# Designing a minibinder for a TonB C-terminal domain-containing protein

The target is a TonB C-terminal domain-containing protein from Hymenobacter coccineus.

Target sequence: MGRVAGVAVVPTAPAETATAAQRLAFTVPPNSAVVGAMPAGPTLAPAPVGGLGPLRDQLRREAAEFVPEDAPLKGSVRVRFTVGSDGKFSNLKVVRGLRADYDAEALRLVCEGPSWVPGVAGGRRAALPVELDVVF

Starting minibinder: SHLEELRALMAKYPPSEDDEPGKYQDWLVARIMARINDAFAGLSIAEQIRRRREVLAEYRRVLREEPLSDEERSYFERLVRSMMKDIRRLEREQ

Predicted starting complex, target first:
């Protein structure tokens, strides 16, 4: 069981990672006579093994222990990865950086962090993107 | 109840025909354990142990007293083992 690290988890696909077609597939048609959104199929975001709360707590502790190579900065690094239907994640990258040393640390904390439970889209376990802010 | 939770999750998120053997079962147990871990986040270690022992006792009651399918029994046996592992980890941290 990997370590649990804490900071806000963004379980839904962000706008910059979703295609326009994917966003349009989930929108309510304009001028609908019925007030309300089209029903979405059952969905669940991917979740870290051990839970979101413990993940946030661990990330907070580990980020606070980081000793930067240059003058300290305050800020966050946003990382993105895909949690596969088998629970393995891939395509881990920084999508909003702070500085190279903080970016490398954020990637390390996520890489060495917990395993992940797949999410659900369209009623099925699916490969889904996750964005995670590591706050320093 | 925990048995109702298991049955509700299986109904809402059923297995698919292309699941590899055991993958759905692993997923379901992991979802339940993640929910429990989130529910107990922020509690003291002593309180987390107490709450987890209550959950463990209920899992054992379900195994003893409820009419379970073989699959349902397997899930609760896995949940018992996972909860015992978490309790032992917390006891070492105390």
């Amino acid at each position: 069981m990997g370590r649990v690290a804490g900071v806000a988890v963004v379980p839904t696909a962000p706008a910059e990672t979703a295609t326009a077609a994917q966003r349009l597939a989930f929108t309510v048609p304009p001028n609908s006579a019925v007030v309300g959104a089209m029903p979405a199929g059952p969905t669940l975001a991917p979740a870290p093994v051990g839970g979101l709360g413990p993940l946030r707590d661990q990330l907070r502790r580990e980020a606070a222990e980081f000793v930067p190579e240059d003058a300290p900065l305050k800020g966050s690094v946003r990382v993105r990865f895909t949690v596969g239907s088998d629970g393995k994640f891939s395509n881990l990258k920084v999508v909003r950086g702070l500085r190279a040393d903080y970016d490398a640390e954020a990637l390390r904390l996520v890489c060495e962090g917990p395993s992940w439970v797949p999410g659900v889209a369209g009623g099925r376990r699916a490969a889904l993107p996750v964005e995670l802010d590591v706050v320093f | 109840s925990h048995l109702e939770e298991l049955r509700a999750l299986m109904a809402k998120y059923p297995p698919s025909e292309d699941d590899e053997p055991g993958k759905y079962q692993d997923w379901l147990v992991a979802r339940i354990m993640a929910r429990i871990n989130d529910a107990f986040a922020g509690l003291s270690i002593a309180e987390q142990i107490r709450r987890r022992r209550e959950v463990l006792a209920e899992y054992r009651r379900v195994l003893r007293e409820e009419p379970l399918s073989d699959e349902e029994r397997s899930y609760f046996e896995r949940l018992v083992r996972s909860m015992m592992k978490d309790i032992r980890r917390l006891e070492r941290e105390q």

Every structure and binding outcome here is a computed prediction, and none comes from a laboratory measurement.

## Helix 2 and its flanking loops

The first variant, p.Arg31His, is a far poorer predicted binder than the starting design. Arg31, in the binder's second helix, lies against the target's Leu44 and Val117 and hydrogen-bonds to the backbone of Ala45 and Pro118. With histidine there, the complex cannot be modelled confidently. The shorter, mostly neutral side chain probably cannot bridge those separate stretches of target. The starting sequence remains the working design.

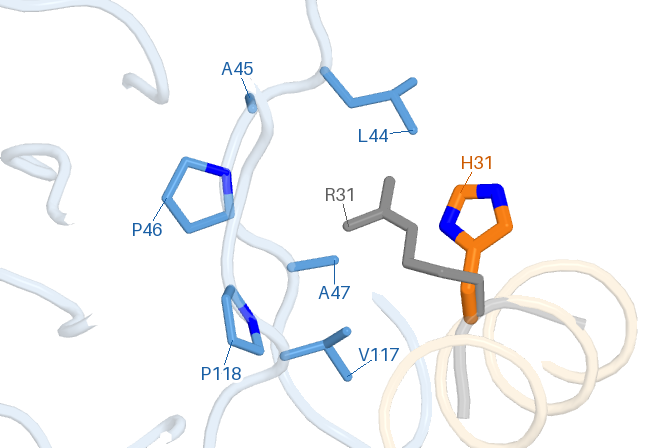
p.Arg31His overlaid on the earlier pose near target Leu44, Ala45, Val117 and Pro118, with the old side chain gray, the new one orange and target residues blue. These views use one predicted model apiece and draw its polar contacts as dashes; the text counts only contacts that most of the models share.

The pair p.Ser16Tyr + p.Arg31His is inferior to the working design by the score. Binder loop residue Ser16 only grazes the target's Arg124 and Arg125. The drop is smaller than with His31 alone, hinting that tyrosine offsets some of the damage, but there is again no reliable binding arrangement to show how. The pair is set aside.

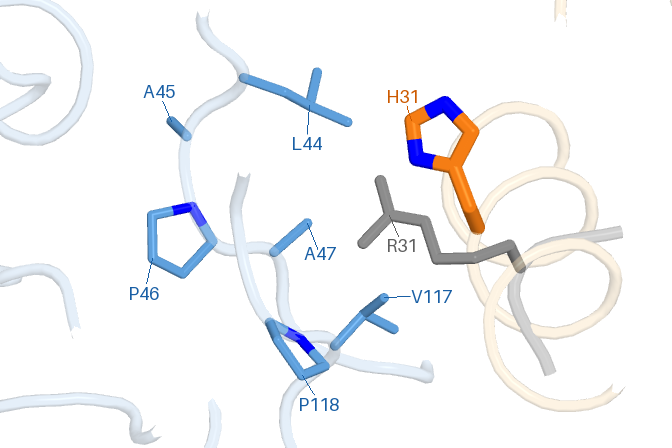
The p.Arg31His substitution of this pair, with target Leu44, Ala45, Val117 and Pro118.

With p.Ser16Tyr + p.Ala41Ser, the result is a better predicted binder. Tyr16 rests against the target's Arg124 and Arg125 and hydrogen-bonds to the Arg125 backbone, while nearby binder residue Asp18 gains a salt bridge to Arg124. In the loop after helix 2, Ala41 touched target Gly53 and Pro54, whereas Ser41 touches only Gly53. An aromatic ring makes a good partner for arginine, and the new contacts cluster around it, but the two substitutions share the credit. Both enter the working design.

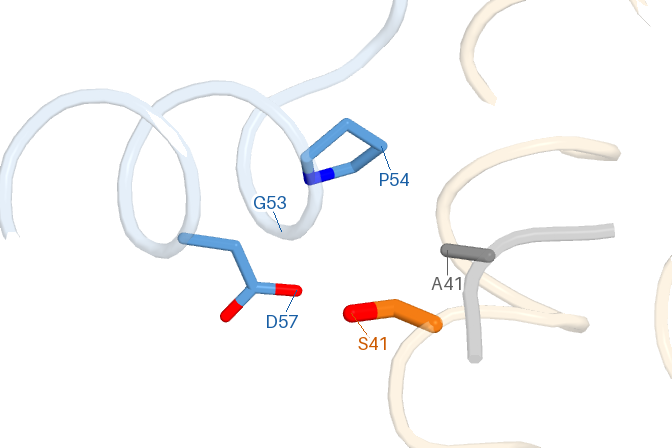
p.Ala41Ser beside target Gly53, Pro54 and Asp57.

## Around the loop between helices 1 and 2

By the score, p.Tyr13Thr is far inferior to the new working design. The binder's Tyr13 sits against a nonpolar patch formed by target Pro42, Leu44 and Val120. The threonine variant has no dependable placement on the target, plausibly because such a small side chain cannot cover what the ring did. Tyr13 stays.

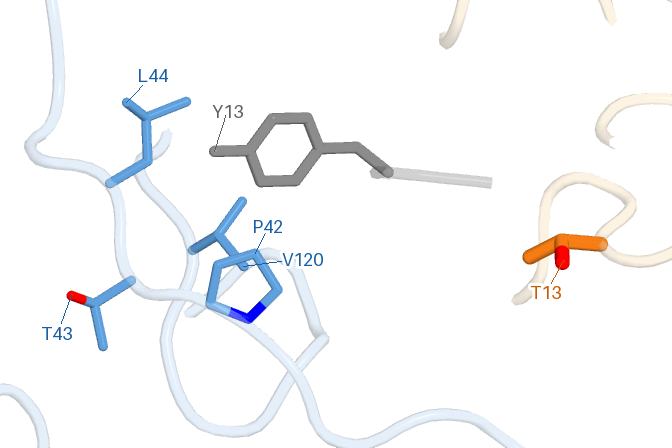
p.Tyr13Thr overlaid on the earlier pose, with target Pro42, Leu44 and Val120.

The substitution p.Asp19Lys gives a much poorer predicted binder. Asp19, in the same binder loop, forms a salt bridge with the target's Arg125. Lysine would turn that attraction into repulsion between like charges, which may be why the variant's binding mode is uncertain. It is not kept.

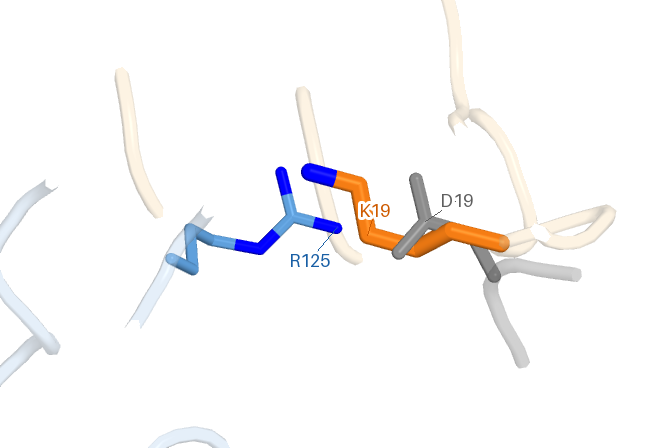
p.Asp19Lys overlaid on the earlier pose next to target Arg125.

Next door, p.Asp18Trp is far inferior by the score. Binder Asp18 pairs with the target's Arg124, and tryptophan replaces its charge with a bulky ring system. No trustworthy complex emerges. The starting design bound in the model without this salt bridge, so the added bulk may matter as well as the lost charge. Asp18 is retained.

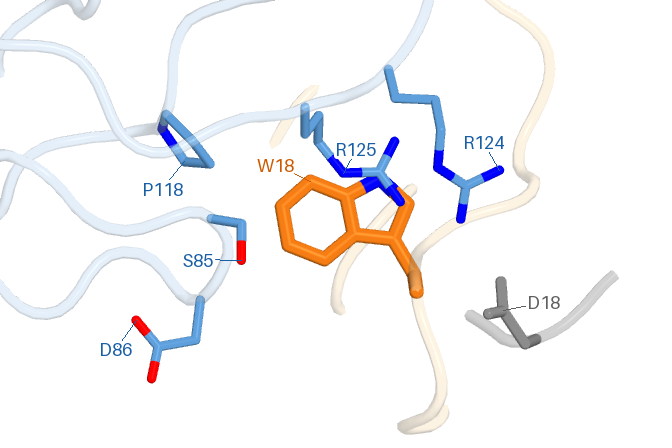
p.Asp18Trp overlaid on the earlier pose, with target Asp86, Pro118, Arg124 and Arg125.

The p.Lys12Ala variant is a better predicted binder. Lys12, in the binder's first helix, leaned on target Pro42, which alanine only brushes. Meanwhile, the hydrogen bond from binder Tyr16 moves from the backbone of target Arg125 to its side chain. Less contact does not obviously explain a gain, though alanine favors helices and removes a positive charge from a binder that faces arginines. Ala12 joins the working design.

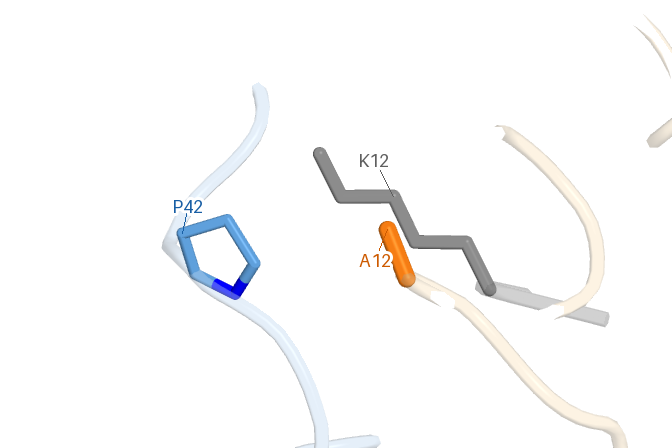
p.Lys12Ala beside target Pro42.

Against this updated design, p.Asp19Tyr is a far poorer predicted binder. The binder loses the carboxylate that paired with target Arg125, and the model cannot place it with confidence. Since a neutral residue fares badly here just as a positive one did, the likely common cause is the missing salt bridge. Asp19 stays.

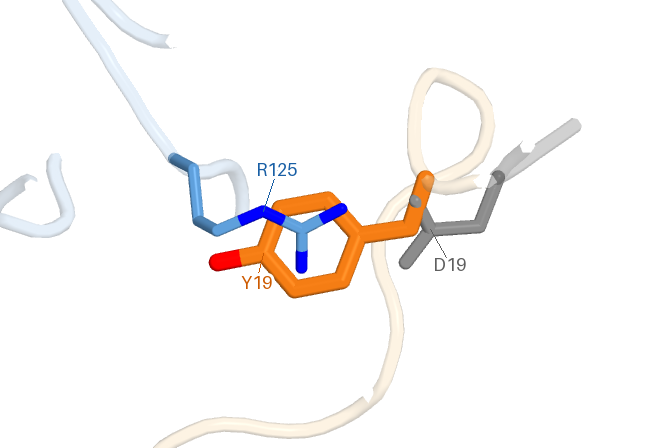
p.Asp19Tyr overlaid on the earlier pose next to target Arg125.

## The glycine-rich stretch and the arginine pair

The p.Asn37Asp variant is about level with the working design by the score. Asparagine and aspartate are nearly the same shape, and at this helix 2 position both lie against the target's Gly50, although the binder shifts on the target. The added charge seems to bring no net benefit, and Asn37 is kept.

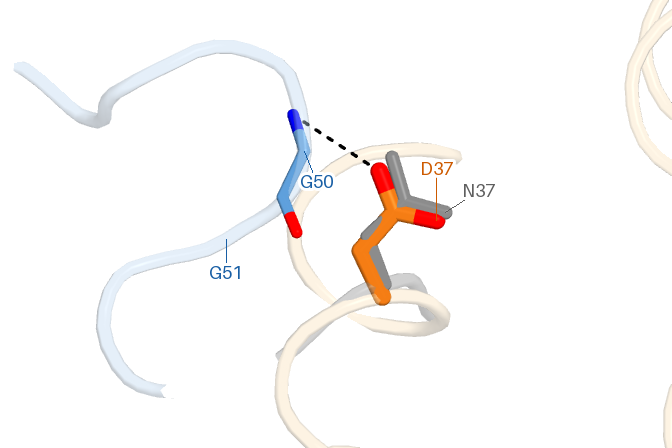
p.Asn37Asp with target Gly50 and Gly51, the old binder overlaid on the new pose.

Back in the binder's first loop, p.Tyr16Leu makes a poorer predicted binder. Tyr16 contacts both target Arg124 and Arg125 and hydrogen-bonds to the latter. Leucine keeps only the contact with Arg124, suggesting that nonpolar bulk alone is not enough to engage Arg125. The working design is unchanged.

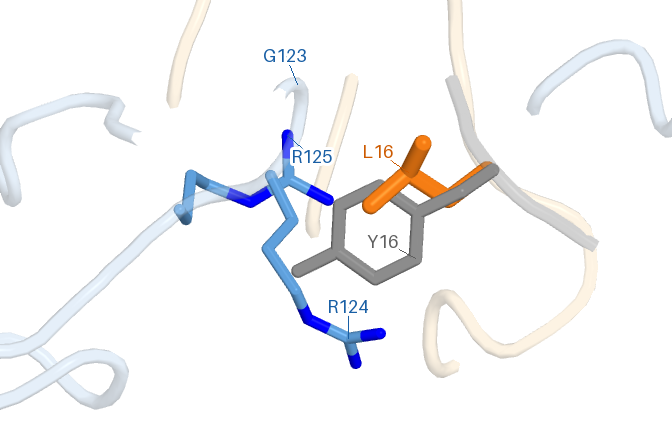
p.Tyr16Leu with target Gly123, Arg124 and Arg125, the old binder overlaid on the new pose.

## Nonpolar patches and their polar neighbors

The variant p.Tyr13Glu is far inferior by the score. It puts a charge where the binder's ring covered target Pro42, Leu44 and Val120, and yields no credible complex. Burying a carboxylate against hydrocarbon is costly, and, like threonine, glutamate lacks the broad face this patch appears to need. It is discarded.

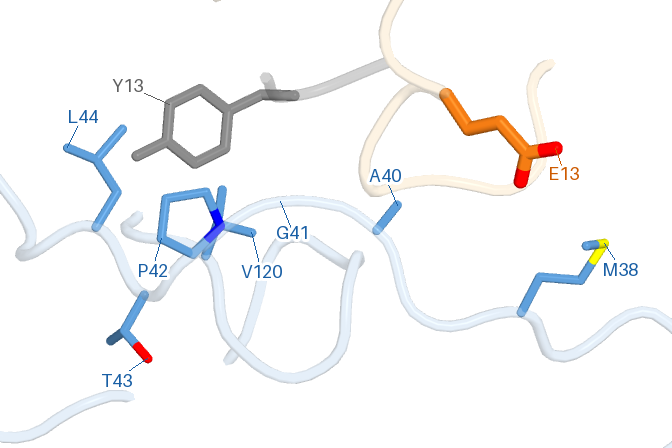
p.Tyr13Glu overlaid on the earlier pose near target Pro42, Leu44 and Val120.

Together, p.Pro14Phe + p.Asp38Gly give a much poorer predicted binder. Binder loop residue Pro14 has no persistent target contact. Asp38, in helix 2, nestles against target Gly51 and Leu52 and hydrogen-bonds to the backbone of Leu52 and Gly53. Glycine removes the side chain for those bonds and can weaken a helix, while losing proline could loosen the loop. Either could explain why the variant finds no settled position, and neither is adopted.

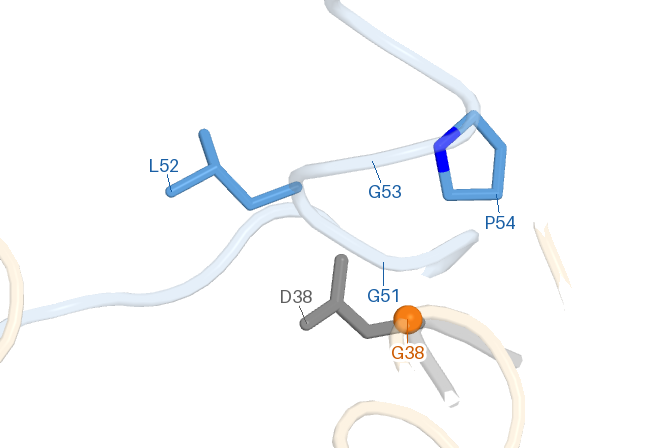
p.Asp38Gly overlaid on the earlier pose, with target Gly51, Leu52, Gly53 and Pro54.

By the score, p.Tyr16Lys is inferior to the working design. Lysine still touches the target's Arg124 but gives up tyrosine's contact and hydrogen bond with Arg125. The salt bridge from binder Asp18 to Arg124 also disappears. As with leucine, losing Arg125 is a likely cause, here perhaps compounded by a positive charge beside the arginines. Tyr16 remains.

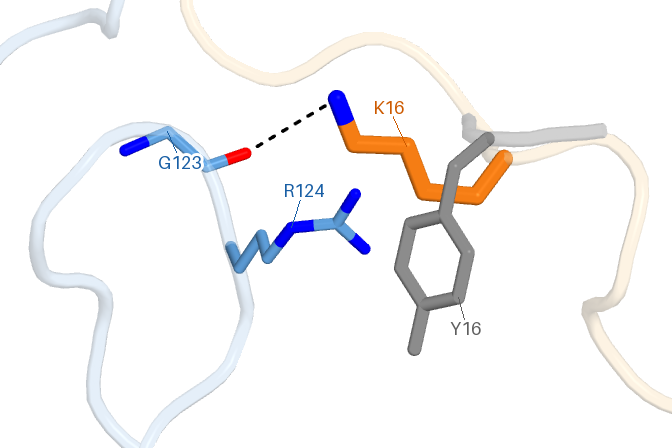
p.Tyr16Lys with target Gly123 and Arg124, the old binder overlaid on the new pose.

The combination p.Tyr13Lys + p.Asn37Leu is a far poorer predicted binder. It removes the binder's ring from target Pro42, Leu44 and Val120 and swaps the amide beside target Gly50 for a nonpolar group. The model offers no firm arrangement for the complex. Earlier results at position 13 make lysine the natural suspect, but leucine's effect cannot be separated out. Both are dropped.

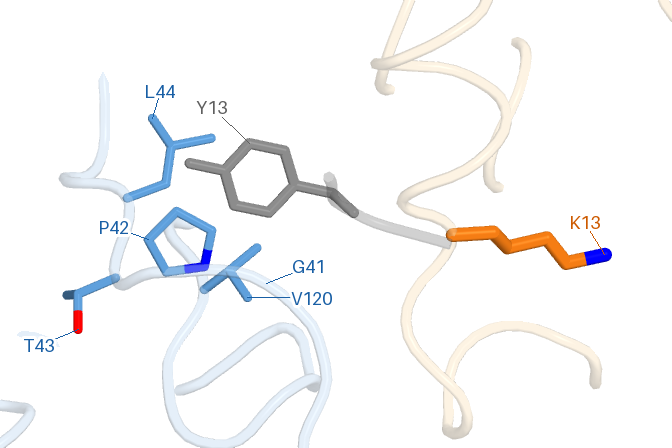
p.Tyr13Lys overlaid on the earlier pose near target Pro42, Leu44 and Val120.

In helix 2, p.Ala34Asp is far inferior by the score. Binder Ala34 makes only glancing contact with target Pro48 and Gly51, and with aspartate the binding mode becomes unreliable. This stretch of target offers small or nonpolar side chains and no positive charge, so a carboxylate would probably shed water with little in return. The substitution is left behind.

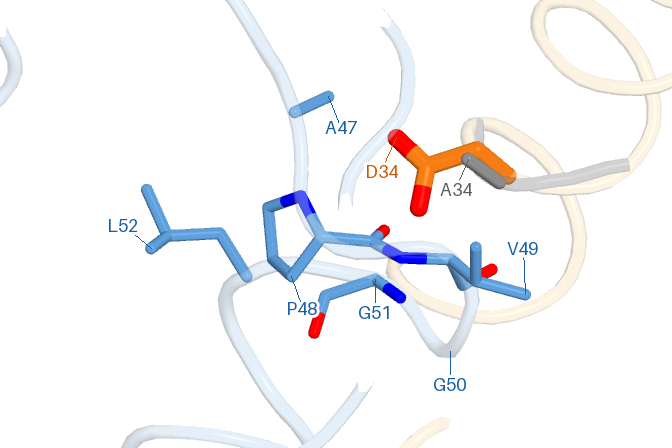
p.Ala34Asp overlaid on the earlier pose beside the target segment from Ala47 to Leu52.

## From the arginine pair to the binder's helices

The p.Tyr16Glu variant is about as good a predicted binder as the working design. Like tyrosine, glutamate lies along the target's Arg124 and Arg125. It forms salt bridges with both and hydrogen-bonds to the Arg125 backbone. Set beside leucine and lysine, this suggests that a polar bond to Arg125 matters more than aromatic character. With no clear gain, Tyr16 stays.

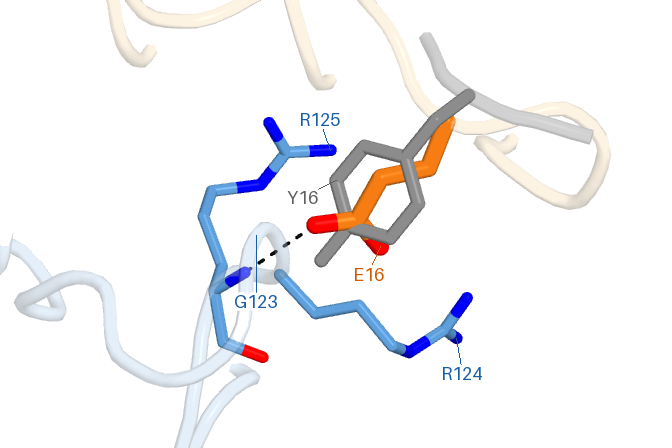
p.Tyr16Glu with target Gly123, Arg124 and Arg125.

The pair p.His2Lys + p.Tyr59Phe is superior by the score. These binder positions, in helices 1 and 3, make no lasting target contact before or after. At the interface, binder Asp38 loses its close packing with target Gly51 and Leu52 but keeps its hydrogen bonds. The contacts do not explain the gain, and neither substitution can be credited alone. Both pass into the working design.

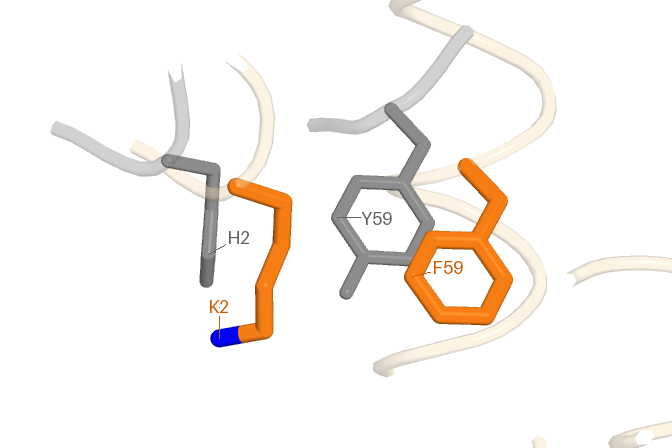
p.His2Lys + p.Tyr59Phe, with no target residue near enough to be drawn.

In the binder's fourth helix, p.Arg89Glu produces a poorer predicted binder. Neither arginine nor glutamate steadily touches the target, so the contacts offer no explanation. The charge reversal might disturb interactions within the binder itself. Arg89 is kept.

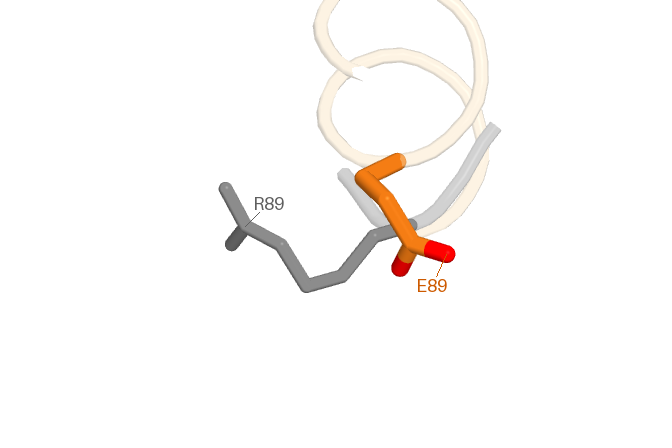
p.Arg89Glu, with no target residue near enough to be drawn.

The p.Ala34Val variant is a better predicted binder. In the current working design, Ala34 in helix 2 only skims target Ala47, Pro48, Val49 and Gly51, whereas valine fits snugly against Ala47 and Val49. Its extra methyl groups appear to fill a small nonpolar gap, which would also explain why aspartate suited the site so badly. Val34 is carried forward.

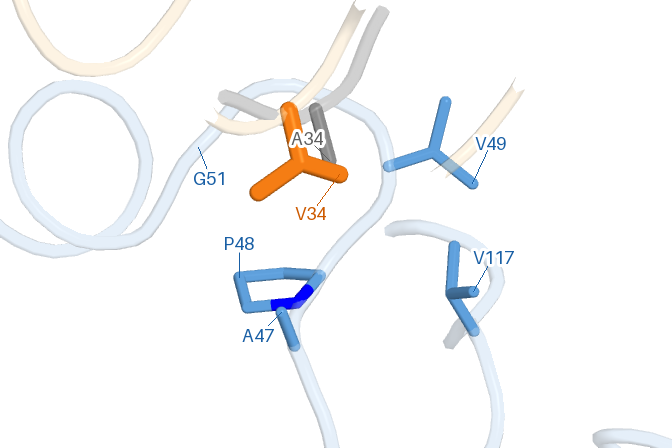
p.Ala34Val with target Ala47, Pro48, Val49, Gly51 and Val117.

## What the predictions favor

The best design overall carries p.His2Lys + p.Lys12Ala + p.Ser16Tyr + p.Ala34Val + p.Ala41Ser + p.Tyr59Phe. It is a far better predicted binder than the starting design, and its interface is modelled with confidence.

Final minibinder: SKLEELRALMAAYPPYEDDEPGKYQDWLVARIMVRINDAFSGLSIAEQIRRRREVLAEFRRVLREEPLSDEERSYFERLVRSMMKDIRRLEREQ

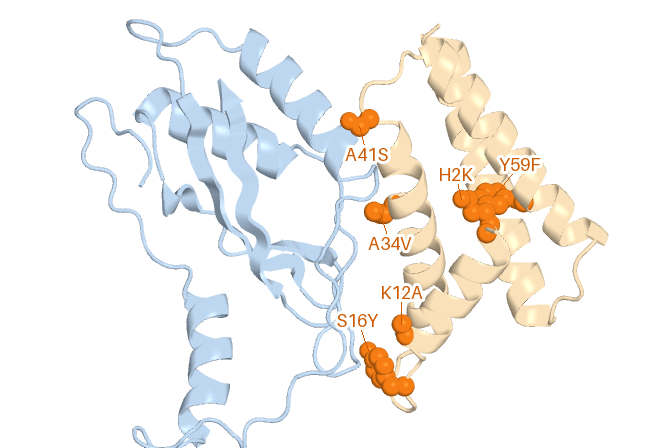
The whole final complex, with the target pale blue, the binder pale orange and side chains that differ from the start as orange spheres.

On the target's nonpolar loops, the predictions favor matching nonpolar surface. A large ring at binder position 13 covers target Pro42, Leu44 and Val120, and a compact hydrophobic residue at 34 meets Ala47 and Val49. Binder Trp27 lies against target Leu44, Pro118, Val120 and Arg125, and binder Ala30 against Val117, though neither was varied.

Exposed target backbone calls for hydrogen-bonding partners. Binder Arg31 reaches Ala45 and Pro118, Asn37 reaches Val49, and Asp38 reaches Leu52 and Gly53. At the edge, binder Ser41 and the backbone of Gly42 bond to target Asp57.

For the target's Arg124 and Arg125, the predictions favor aspartates at binder positions 18 and 19, plus a residue at 16 that can bond to Arg125, either tyrosine or glutamate. They disfavor lysine or leucine at 16, replacing either aspartate with an aromatic, a positive charge at 19, small or charged residues at 13, histidine at 31 and a carboxylate at 34.